The starting design is an antibody Fv modelled against small ribosomal subunit protein bS6 from Haemophilus ducreyi, with its CDRs spread over the target's strands, an adjoining loop and a helix. All structures and outcomes here come from computation, and none has been measured.

Target sequence: MRHYEIVFMVHPDQSEQVPAMIERYTASVTEAGGQVHRLEDWGRRQLAYPINKLHKAHYVLMNVEAPKSVIDELETNFRYNDAVLRNLIVHTKAAVKEASLMAKAKESKTTEVVAEVESKEASE

Starting design: VH: QVQLVQSGAEVKKPGASVKVSCKGSGYFSPHDDTHWVRQAPGQRLEWIGEIWPYNILTKYNQKFKGRVTLTVDISASTAYMELSSLRSEDTAVYYCARALRDEETDTWYAIWGQGTLVTVSS VL: DVVMTQSPLSLPVTPGEPASISCRSSQSVTDHFGDDFLNWYLQKPGQSPQLLIYGASYRASGVPDRFSGSGSGTDFTLKISRVEAEDVGVYYCMQTTYIPQTFGQGTKVEIK

This is the structural model for those sequences.
């Protein structure tokens, strides 16, 4: 088991699929004996520049503890899923549970953005 | 050429509401979001919020705490911003804007409405 | 809220000379992919703002190449290689990473 930080971007027209994607990825981690330490659904965000003729994407942040086999499966899923525009997977030294600066700054959508994400998408 | 034309200036009393319209002159995709920005006299620009018509996704600046409502009528190519419980400090020019993509150069550009002066006075 | 701080706030210039405007953010506006969520706008007298630079360094469509942007993280710069009379107005930087999106105070560029 190693710790990973995962950021992926979903085509904005496919935002309705994101909850199901998160559920599947979370299940893959937990069924292999791992844990999801942080899960933040950042929603649709403006891009810094056009990607694939788009100016928005749906961003998701996950911090997981998982075996390499699960991470390889996720990389494969991202690669062959046309809805995933970009992804980044980075090894981390420890679990990351503290809300990101993005989650702390997000107030206009909900009064408890981090708590809503944790209660809707994944419980630790 | 795509243009955004906003509704005319308004004078309101404290406690009232104002609804500013922002009409596009050409076809706008439901994937093109609209941003709302204001500028009080002598102040910097201030972001109010955005609306993405595709699934009616809105984001708001918490400063307005439920006083602002963004809506869109896709068939009319028109976005609306309603600000309620008006205060004297809400006196400002209100702008709508859209970020668009130039297909030939694959670069962004923006179009802005002409601005709508809202004056709140007793 | 992310505070954006511009310097200088007033910039008198001579036509044909270069100009430089600094923008600093109270926290990084760079995402995990290394993309910079920083825009520059010009508001000419009596006009709506217009987009000059997005993503810290990309010129918007139709913007002359005398405008250039640079920087990353918390420190950004807009440069005008040779100022023209039509470049007068107030320049704003804006971060688009965090809600609410926020602007700098503005830099008034005027002919001296």
């Amino acid at each position: 088991m190693r710790h990973y930080e995962i950021v992926f971007m979903v085509h904005p027209d496919q935002s309705e699929q994101v909850p199901a994607m998160i559920e599947r990825y979370t299940a893959s981690v937990t069924e292999a004996g791992g844990q999801v330490h942080r899960l933040e659904d950042w929603g649709r965000r403006q891009l810094a520049y056009p990607i694939n003729k788009l100016h928005k994407a749906h961003y998701v942040l996950m911090n997981v503890e998982a075996p390499k086999s699960v991470i390889d499966e996720l990389e494969t899923n991202f690669r062959y899923n046309d809805a995933v525009l970009r992804n980044l997977i980075v090894h981390t030294k420890a679990a990351v549970k503290e809300a990101s600066l993005m989650a702390k700054a997000k107030e206009s959508k909900t009064t408890e953005v981090v708590a809503e994400v944790e209660s809707k998408e994944a419980s630790e | 050429q795509v243009q955004l034309v906003q509704s005319g200036a308004e004078v309101k009393k404290p406690g009232a509401s104002v609804k500013v319209s922002c009409k596009g002159s050409g076809y706008f995709s439901p994937h093109d979001d609209t941003h709302w920005v204001r500028q009080a006299p002598g102040q910097r620009l201030e972001w109010i919020g955005e609306i993405w018509p595709y699934n009616i996704l809105t984001k708001y600046n918490q400063k307005f705490k439920g006083r602002v409502t963004l809506t869109v009528d896709i068939s009319a190519s028109t976005a609306y911003m309603e600000l309620s419980s008006l205060r004297s400090e809400d006196t400002a020019v209100y702008y709508c804007a859209r970020a668009l993509r130039d297909e030939e150069t694959d670069t962004w550009y923006a179009i802005w409405g002409q601005g709508t002066l809202v004056t709140v006075s007793s | 809220d992310v505070v954006m701080t511009q310097s200088p706030l007033s910039l008198p210039v001579t036509p044909g000379e270069p100009a430089s405007i600094s923008c600093r953010s109270s926290q990084s506006v760079t995402d995990h992919f290394g993309d910079d969520f920083l825009n520059w706008y010009l508001q000419k007298p009596g006009q709506s703002p217009q987009l000059l630079i997005y993503g810290a360094s990309y010129r918007a469509s139709g913007v002359p190449d005398r405008f250039s942007g640079s920087g990353s993280g918390t420190d950004f710069t807009l440069k005008i290689s040779r100022v023209e009379a039509e470049d007068v107005g107030v320049y704003y930087c804006m971060q688009t990473t965090y809600i609410p999106q926020t602007f700098g105070q503005g830099t008034k560029v005027e002919i001296k």

Numbering runs sequentially along each chain, without an antibody numbering scheme. VH Trp108, in CDR-H3, lies against target loop residues Leu47 through Pro50 and His55. VL Phe37, Tyr54 and Tyr58 also pack along this loop, while VL Asp35 hydrogen bonds to target Tyr49 and forms a salt bridge with target Arg86. VL His32 and Phe33 cover the strands, and VL Tyr98 reaches the helix. VH Asp33 and Glu50 both pair with target Lys56. This design is the current lead until a variant outranks it.

Carrying VH tryptophan 108 to methionine and VL tyrosine 98 to valine, the binder is predicted to bind far more weakly than the current lead. The tryptophan covers the target loop, and the tyrosine rests on target Leu101 and Met102. Both replacements are hydrophobic but lack a broad aromatic face, which may be the problem. No reliable pose emerges, so their contacts are unknown.

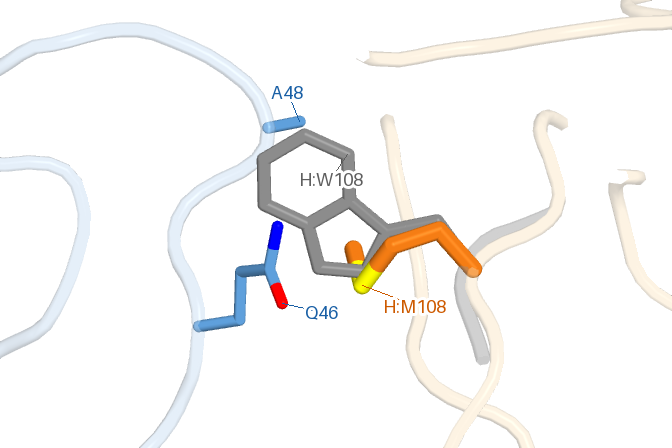
VH tryptophan 108 to methionine, with the old binder overlaid on the new pose, the old side chain gray, the new one orange, and target Gln46 and Ala48 blue. Each close-up shows one of several predicted models, with close polar atoms joined by dashes; some don't hold up in repeat predictions, and the text doesn't count them.

Per the model, VL glutamine 101 to leucine sharply lowers affinity for the target. This CDR-L3 glutamine only grazes target Gln46, and the variant cannot be placed with confidence. So slight a contact does not explain so large a loss.

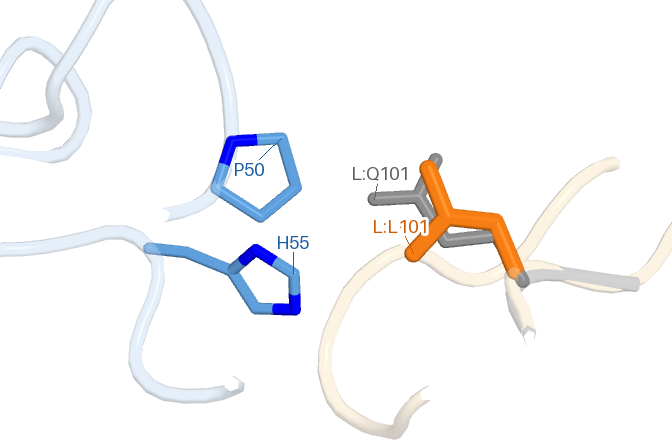
VL glutamine 101 to leucine with target Pro50 and His55, the old binder overlaid on the new pose.

Following VH tryptophan 52 to lysine and VH alanine 99 to tyrosine, computed affinity decreases steeply. In the current lead, the tryptophan packs against target Pro12 and Arg44, and the alanine just reaches target His55. The new pose is uncertain, but lysine could be repelled by this basic area, and tyrosine could be too bulky for the base of CDR-H3.

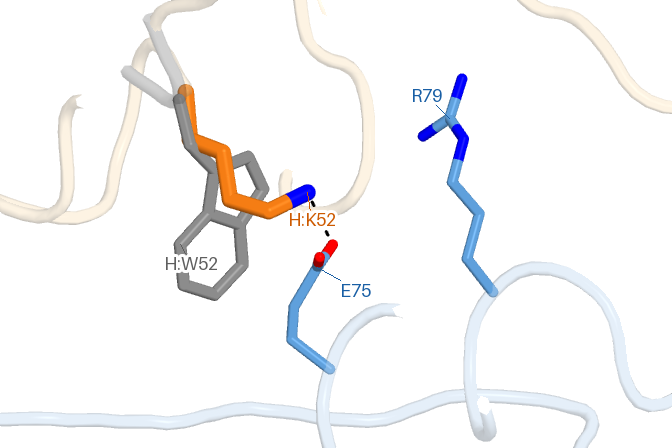
VH tryptophan 52 to lysine with target Glu75 and Arg79, the old binder overlaid on the new pose.

With VL histidine 32 to proline and VL phenylalanine 37 to leucine, modelled binding is severely impaired. The histidine sits on target Val7 and Trp42, and the phenylalanine on target Arg45, Leu47 and Ala48. Proline might bend CDR-L1, or leucine might fill the ring's space poorly. This variant has no dependable pose and cannot separate the two.

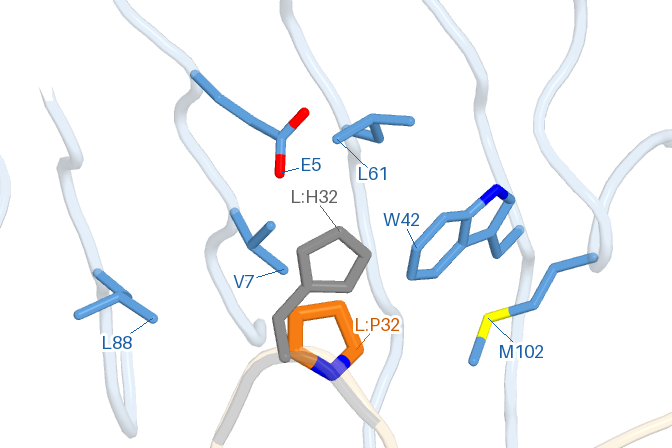
VL histidine 32 to proline, shown with target Glu5, Val7 and Trp42.

The model has VL aspartate 35 to tryptophan plus VL tyrosine 98 to alanine greatly lowering affinity. Tryptophan cannot reproduce the aspartate's salt bridge to target Arg86, and alanine offers little to cover target Leu101 and Met102. Either loss could matter, though the binding geometry is unresolved.

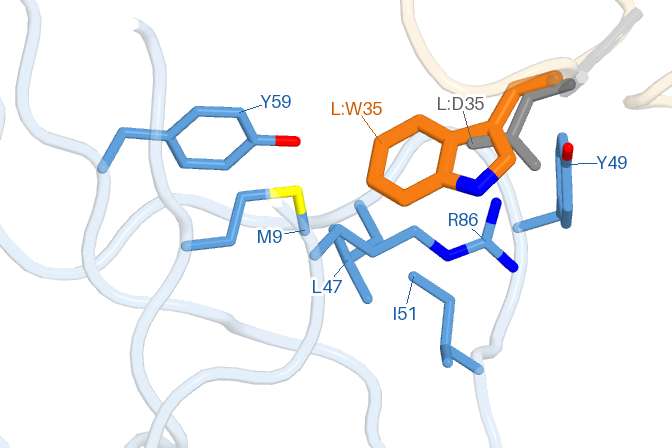
VL aspartate 35 to tryptophan with target Tyr49, Tyr59 and Arg86, the old binder overlaid on the new pose.

Predicted affinity after VL tyrosine 98 to leucine alone decreases relative to the current lead. There is no trustworthy pose, but the result suggests that hydrophobicity is not enough against target Leu101 and Met102. The tyrosine's reach or flat shape may be what suits this helix.

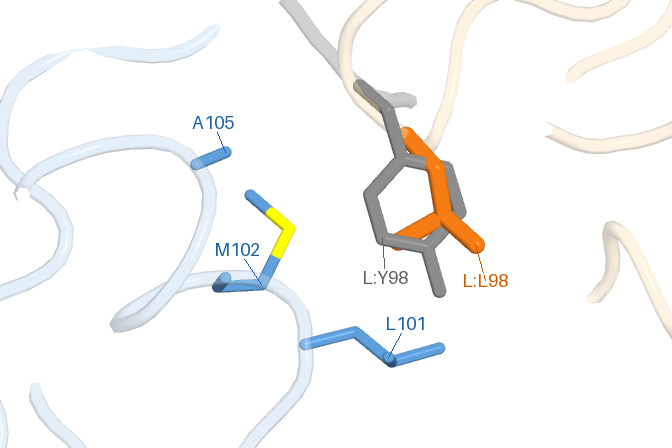
VL tyrosine 98 to leucine, shown with target Leu101, Met102 and Ala105.

Carrying VH tryptophan 108 to leucine and VL phenylalanine 33 to leucine, the binder is expected to bind much less well. The phenylalanine fills a strand patch formed by target Val7, Met9, Tyr59 and Arg86 through Leu88. Shrinking it along with the tryptophan plausibly loosens both strand and loop packing, and the model finds no convincing placement.

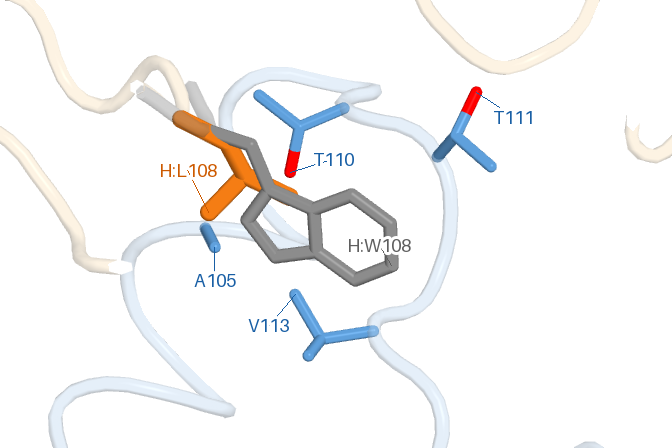
VH tryptophan 108 to leucine with target Ala105, Thr110, Thr111 and Val113, the old binder overlaid on the new pose.

Per the model, VH tryptophan 108 to tyrosine with VL phenylalanine 37 to threonine cuts affinity heavily. Both original rings contact target Leu47 and Ala48. A smaller aromatic paired with a short polar residue seems unable to cover that stretch, although the pose is too uncertain to confirm it.

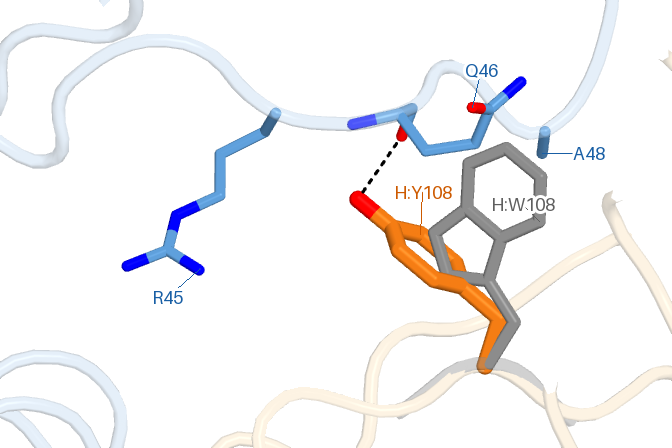
VH tryptophan 108 to tyrosine with target Arg45, Gln46 and Ala48, the old binder overlaid on the new pose.

Following VH tyrosine 54 to alanine and VH tryptophan 108 to leucine, computed affinity falls far below that of the current lead. The CDR-H2 ring that rests on target Asp13 is removed along with the indole on the target loop. No reliable new contacts can be assigned.

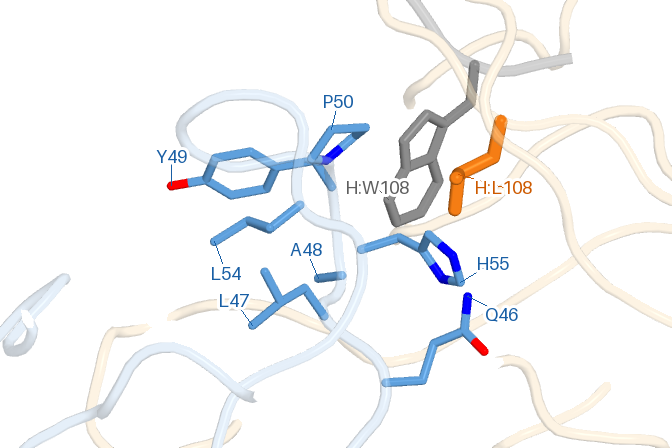
VH tryptophan 108 to leucine, shown with target Leu47 through Pro50 and His55.

With VH tyrosine 54 to phenylalanine and VH tryptophan 108 to leucine, predicted binding is again badly impaired. The pose remains unsettled even though a ring is kept at VH 54, which points toward the shared leucine mutation as the cause.

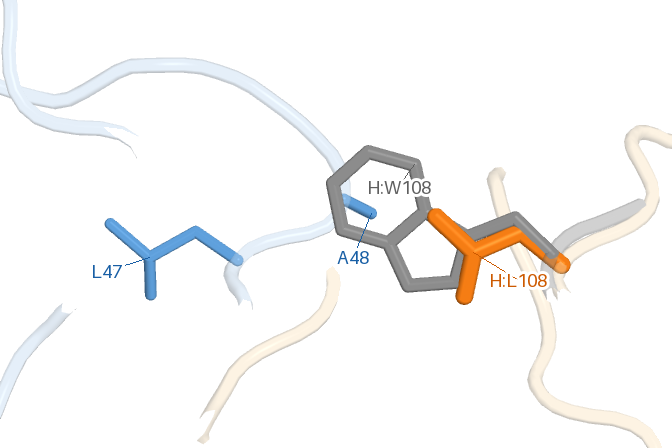
VH tryptophan 108 to leucine with target Leu47 and Ala48, the old binder overlaid on the new pose.

In the model, VH aspartate 32 to glycine with VL phenylalanine 33 to leucine lowers affinity by a wide margin. The aspartate only brushes target His55, so losing the phenylalanine's strand packing looks the likelier cause. Glycine could also loosen CDR-H1, however, and there is no firm pose to consult.

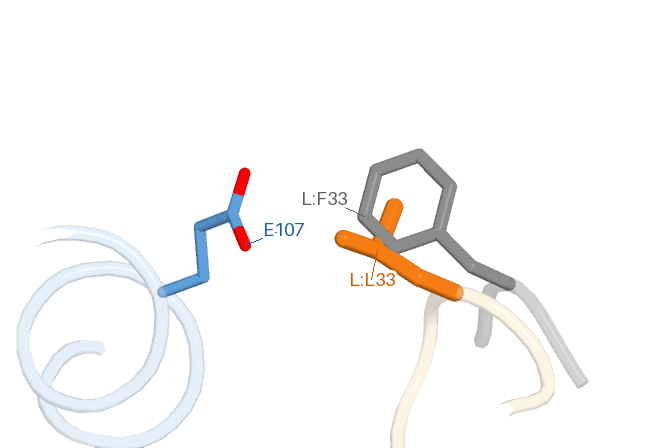
VL phenylalanine 33 to leucine with target Glu107, the old binder overlaid on the new pose.

Expected affinity after VH tryptophan 108 to leucine alone decreases drastically. This mutation is enough by itself to lose a well-defined pose, so the earlier pairs containing it say little about their other mutations. Leucine is presumably too small to span target Leu47 through Pro50 while also reaching His55.

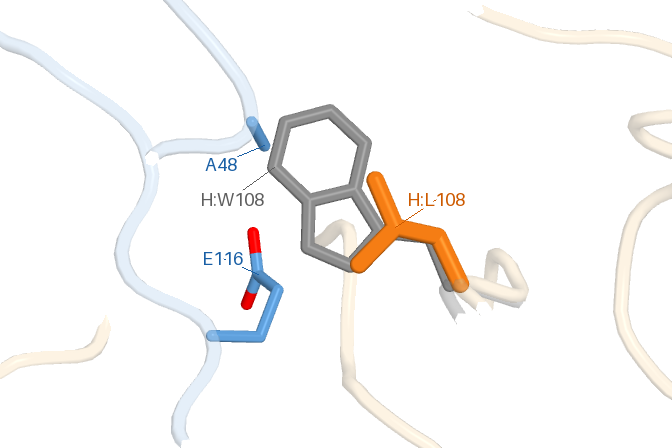
VH tryptophan 108 to leucine with target Ala48 and Glu116, the old binder overlaid on the new pose.

Carrying VH tryptophan 108 to alanine and VL threonine 96 to asparagine, the binder is predicted to be far weaker than the current lead. The threonine makes only glancing contact with target Arg45 and Gln46. Removing the indole could account for both the drop and the uncertain pose, leaving the asparagine's effect unknown.

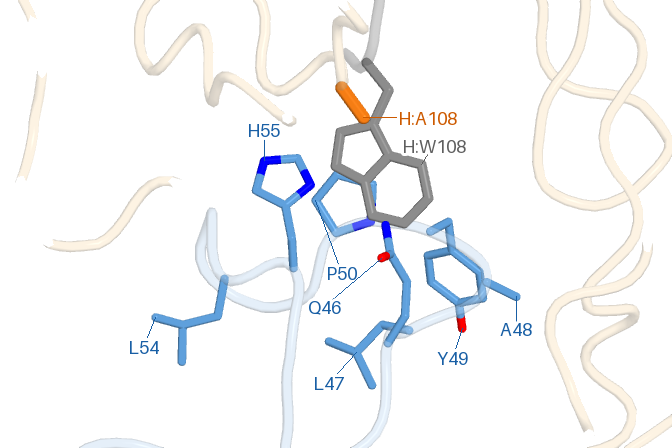
VH tryptophan 108 to alanine, shown with target Leu47 through Pro50 and His55.

Per the model, VL aspartate 35 to glutamine with VL threonine 97 to glutamate probably lowers affinity. The glutamine packs against target Ala48 and Tyr49 and hydrogen bonds to target Tyr59 and the Ala48 backbone, but gives up the Arg86 salt bridge and Tyr49 hydrogen bond. The glutamate keeps a backbone hydrogen bond to target Arg45 and reaches Met102.

Elsewhere, VH Trp108 slips off target Tyr49 and VL His32 off target Trp42. New VH contacts with target His55, Glu121 and Ser123 apparently do not compensate.

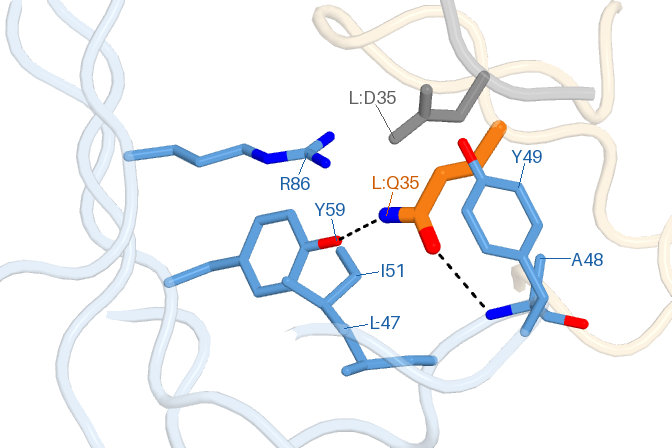
VL aspartate 35 to glutamine, shown with target Ala48, Tyr49, Tyr59 and Arg86.

Following VL threonine 97 to leucine, predicted affinity increases, and this variant becomes the current lead. The backbone hydrogen bond to target Arg45 survives, and leucine adds packing against target Met102. A longer nonpolar side chain suits methionine, which likely explains the gain despite VH Lys59 now lying near the similarly charged target Arg45. Glutamate reaches that methionine too, but brings a charge and is tested only alongside another mutation.

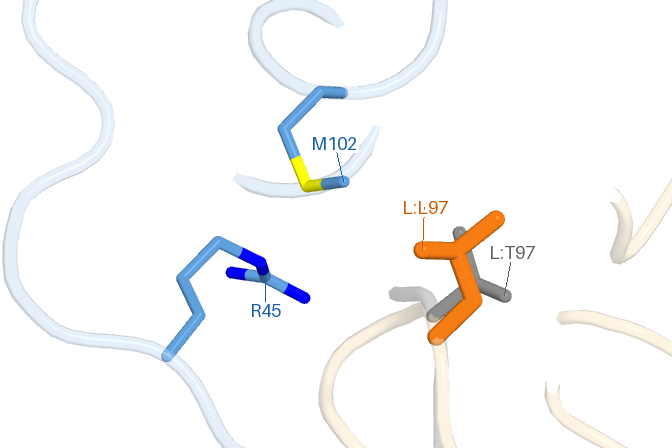
VL threonine 97 to leucine, shown with target Arg45 and Met102.

With VH leucine 57 to valine and VL histidine 32 to proline, modelled binding is essentially unchanged from the current lead, and neither mutation is kept. Valine skims target Arg44 as leucine does, and proline retains the packing on target Val7 and Trp42. VL Asp31 gains a hydrogen bond to target Tyr59, while VH Trp108 loses one to target His55. Tolerance of proline here suggests that its earlier partner, VL phenylalanine 37 to leucine, drives that pair's loss, though the backgrounds differ.

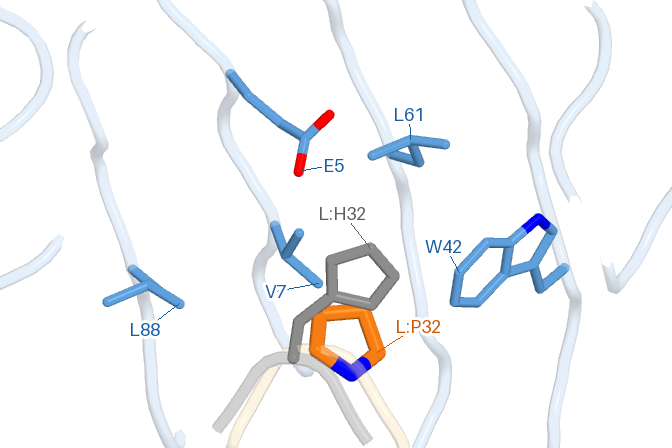
VL histidine 32 to proline, shown with target Val7, Trp42, Leu61 and Leu88.

According to the model, VH histidine 31 to aspartate with VH arginine 101 to leucine boosts affinity, and both join the current lead. The arginine packs against target Pro50 and Lys53, putting like charges close together. Leucine keeps that packing without the repulsion, and VH Asp106 gains a salt bridge to the same lysine. The new aspartate lightly touches target His55 and Lys56, where histidine grazes Asp13 and His55. VH Lys59 also no longer crowds target Arg45. Better charge matching is a reasonable explanation, but neither mutation is isolated.

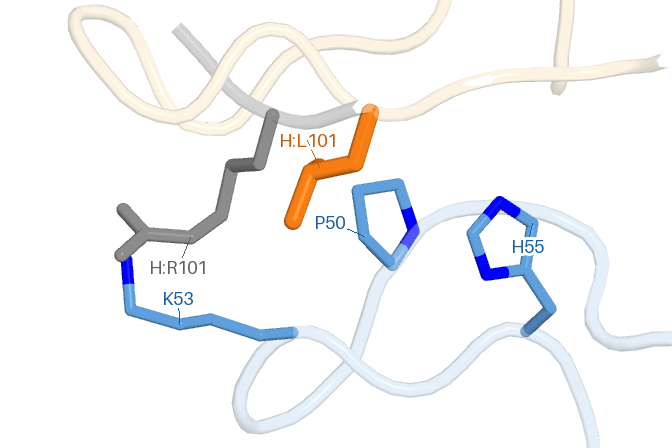
VH arginine 101 to leucine, shown with target Pro50, Lys53 and His55.

Computed affinity following VH tryptophan 52 to aspartate and VH alanine 99 to isoleucine increases slightly, and both are carried forward. In the preceding lead, the tryptophan lies against target Arg44, Arg45 and Lys56. Aspartate instead forms salt bridges with Arg44 and Lys56. Isoleucine turns a marginal contact with target His55 into packing and a backbone hydrogen bond.

Hydrogen bonds from VH Trp108 to target His55 and from VH Gln62 to the target Lys109 backbone are lost, perhaps limiting the gain. Compared with the earlier lysine and tyrosine at these positions, this pair seems better matched in charge, size or both.

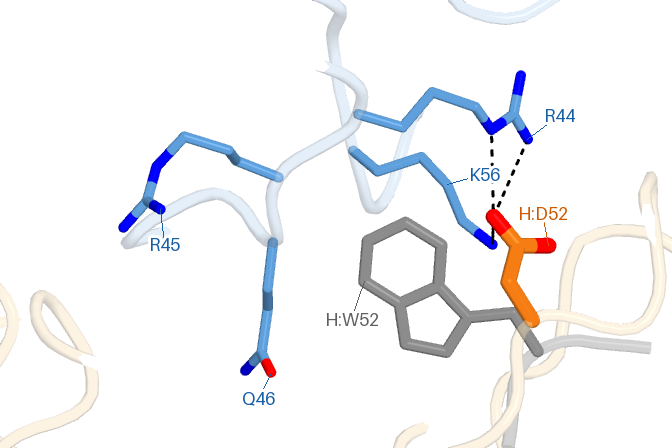
VH tryptophan 52 to aspartate, shown with target Arg44, Arg45, Gln46 and Lys56.

The best design overall combines VH Asp31, Asp52, Ile99 and Leu101 with VL Leu97. It is predicted to bind far better than the start, with a confidently modelled interface.

Final design: VH: QVQLVQSGAEVKKPGASVKVSCKGSGYFSPDDDTHWVRQAPGQRLEWIGEIDPYNILTKYNQKFKGRVTLTVDISASTAYMELSSLRSEDTAVYYCARILLDEETDTWYAIWGQGTLVTVSS VL: DVVMTQSPLSLPVTPGEPASISCRSSQSVTDHFGDDFLNWYLQKPGQSPQLLIYGASYRASGVPDRFSGSGSGTDFTLKISRVEAEDVGVYYCMQTLYIPQTFGQGTKVEIK

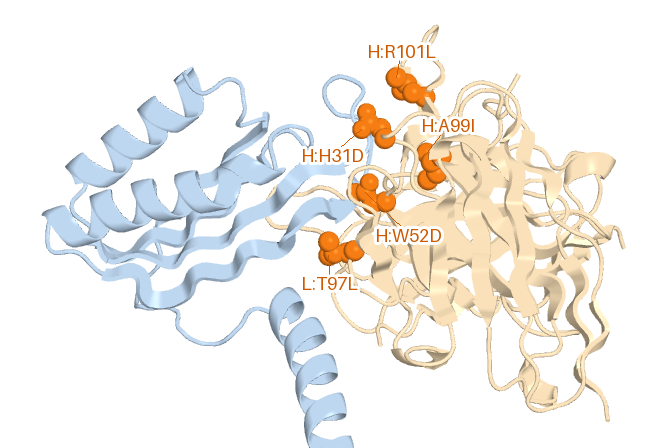
The whole final complex, with the target pale blue, the binder pale orange and side chains that differ from the start as orange spheres.

Against this target, the predictions favor an aromatic core: tryptophan at VH 108 and phenylalanine at VL 37 on the target's Leu47 to Pro50 loop, phenylalanine at VL 33 on the strands, and tyrosine at VL 98 on the helix. Single mutations support VH 108 and VL 98, while the phenylalanines rest on contacts and paired mutations. Around that core, they favor aliphatic side chains at VL 97 against target Met102 and, less certainly, at VH 101 against target Pro50 and VH 99 against target His55.

They also favor acids facing the target's basic residues: VH Asp33 and Asp52 at target Lys56, VH Asp52 at target Arg44, VH Glu103 and Asp106 at target Lys53, and VL Asp35 at target Arg86. They argue against shrinking the core aromatics, placing positive charge at VH 52 or VH 101, and replacing VL Gln101 with leucine, however peripheral that glutamine looks.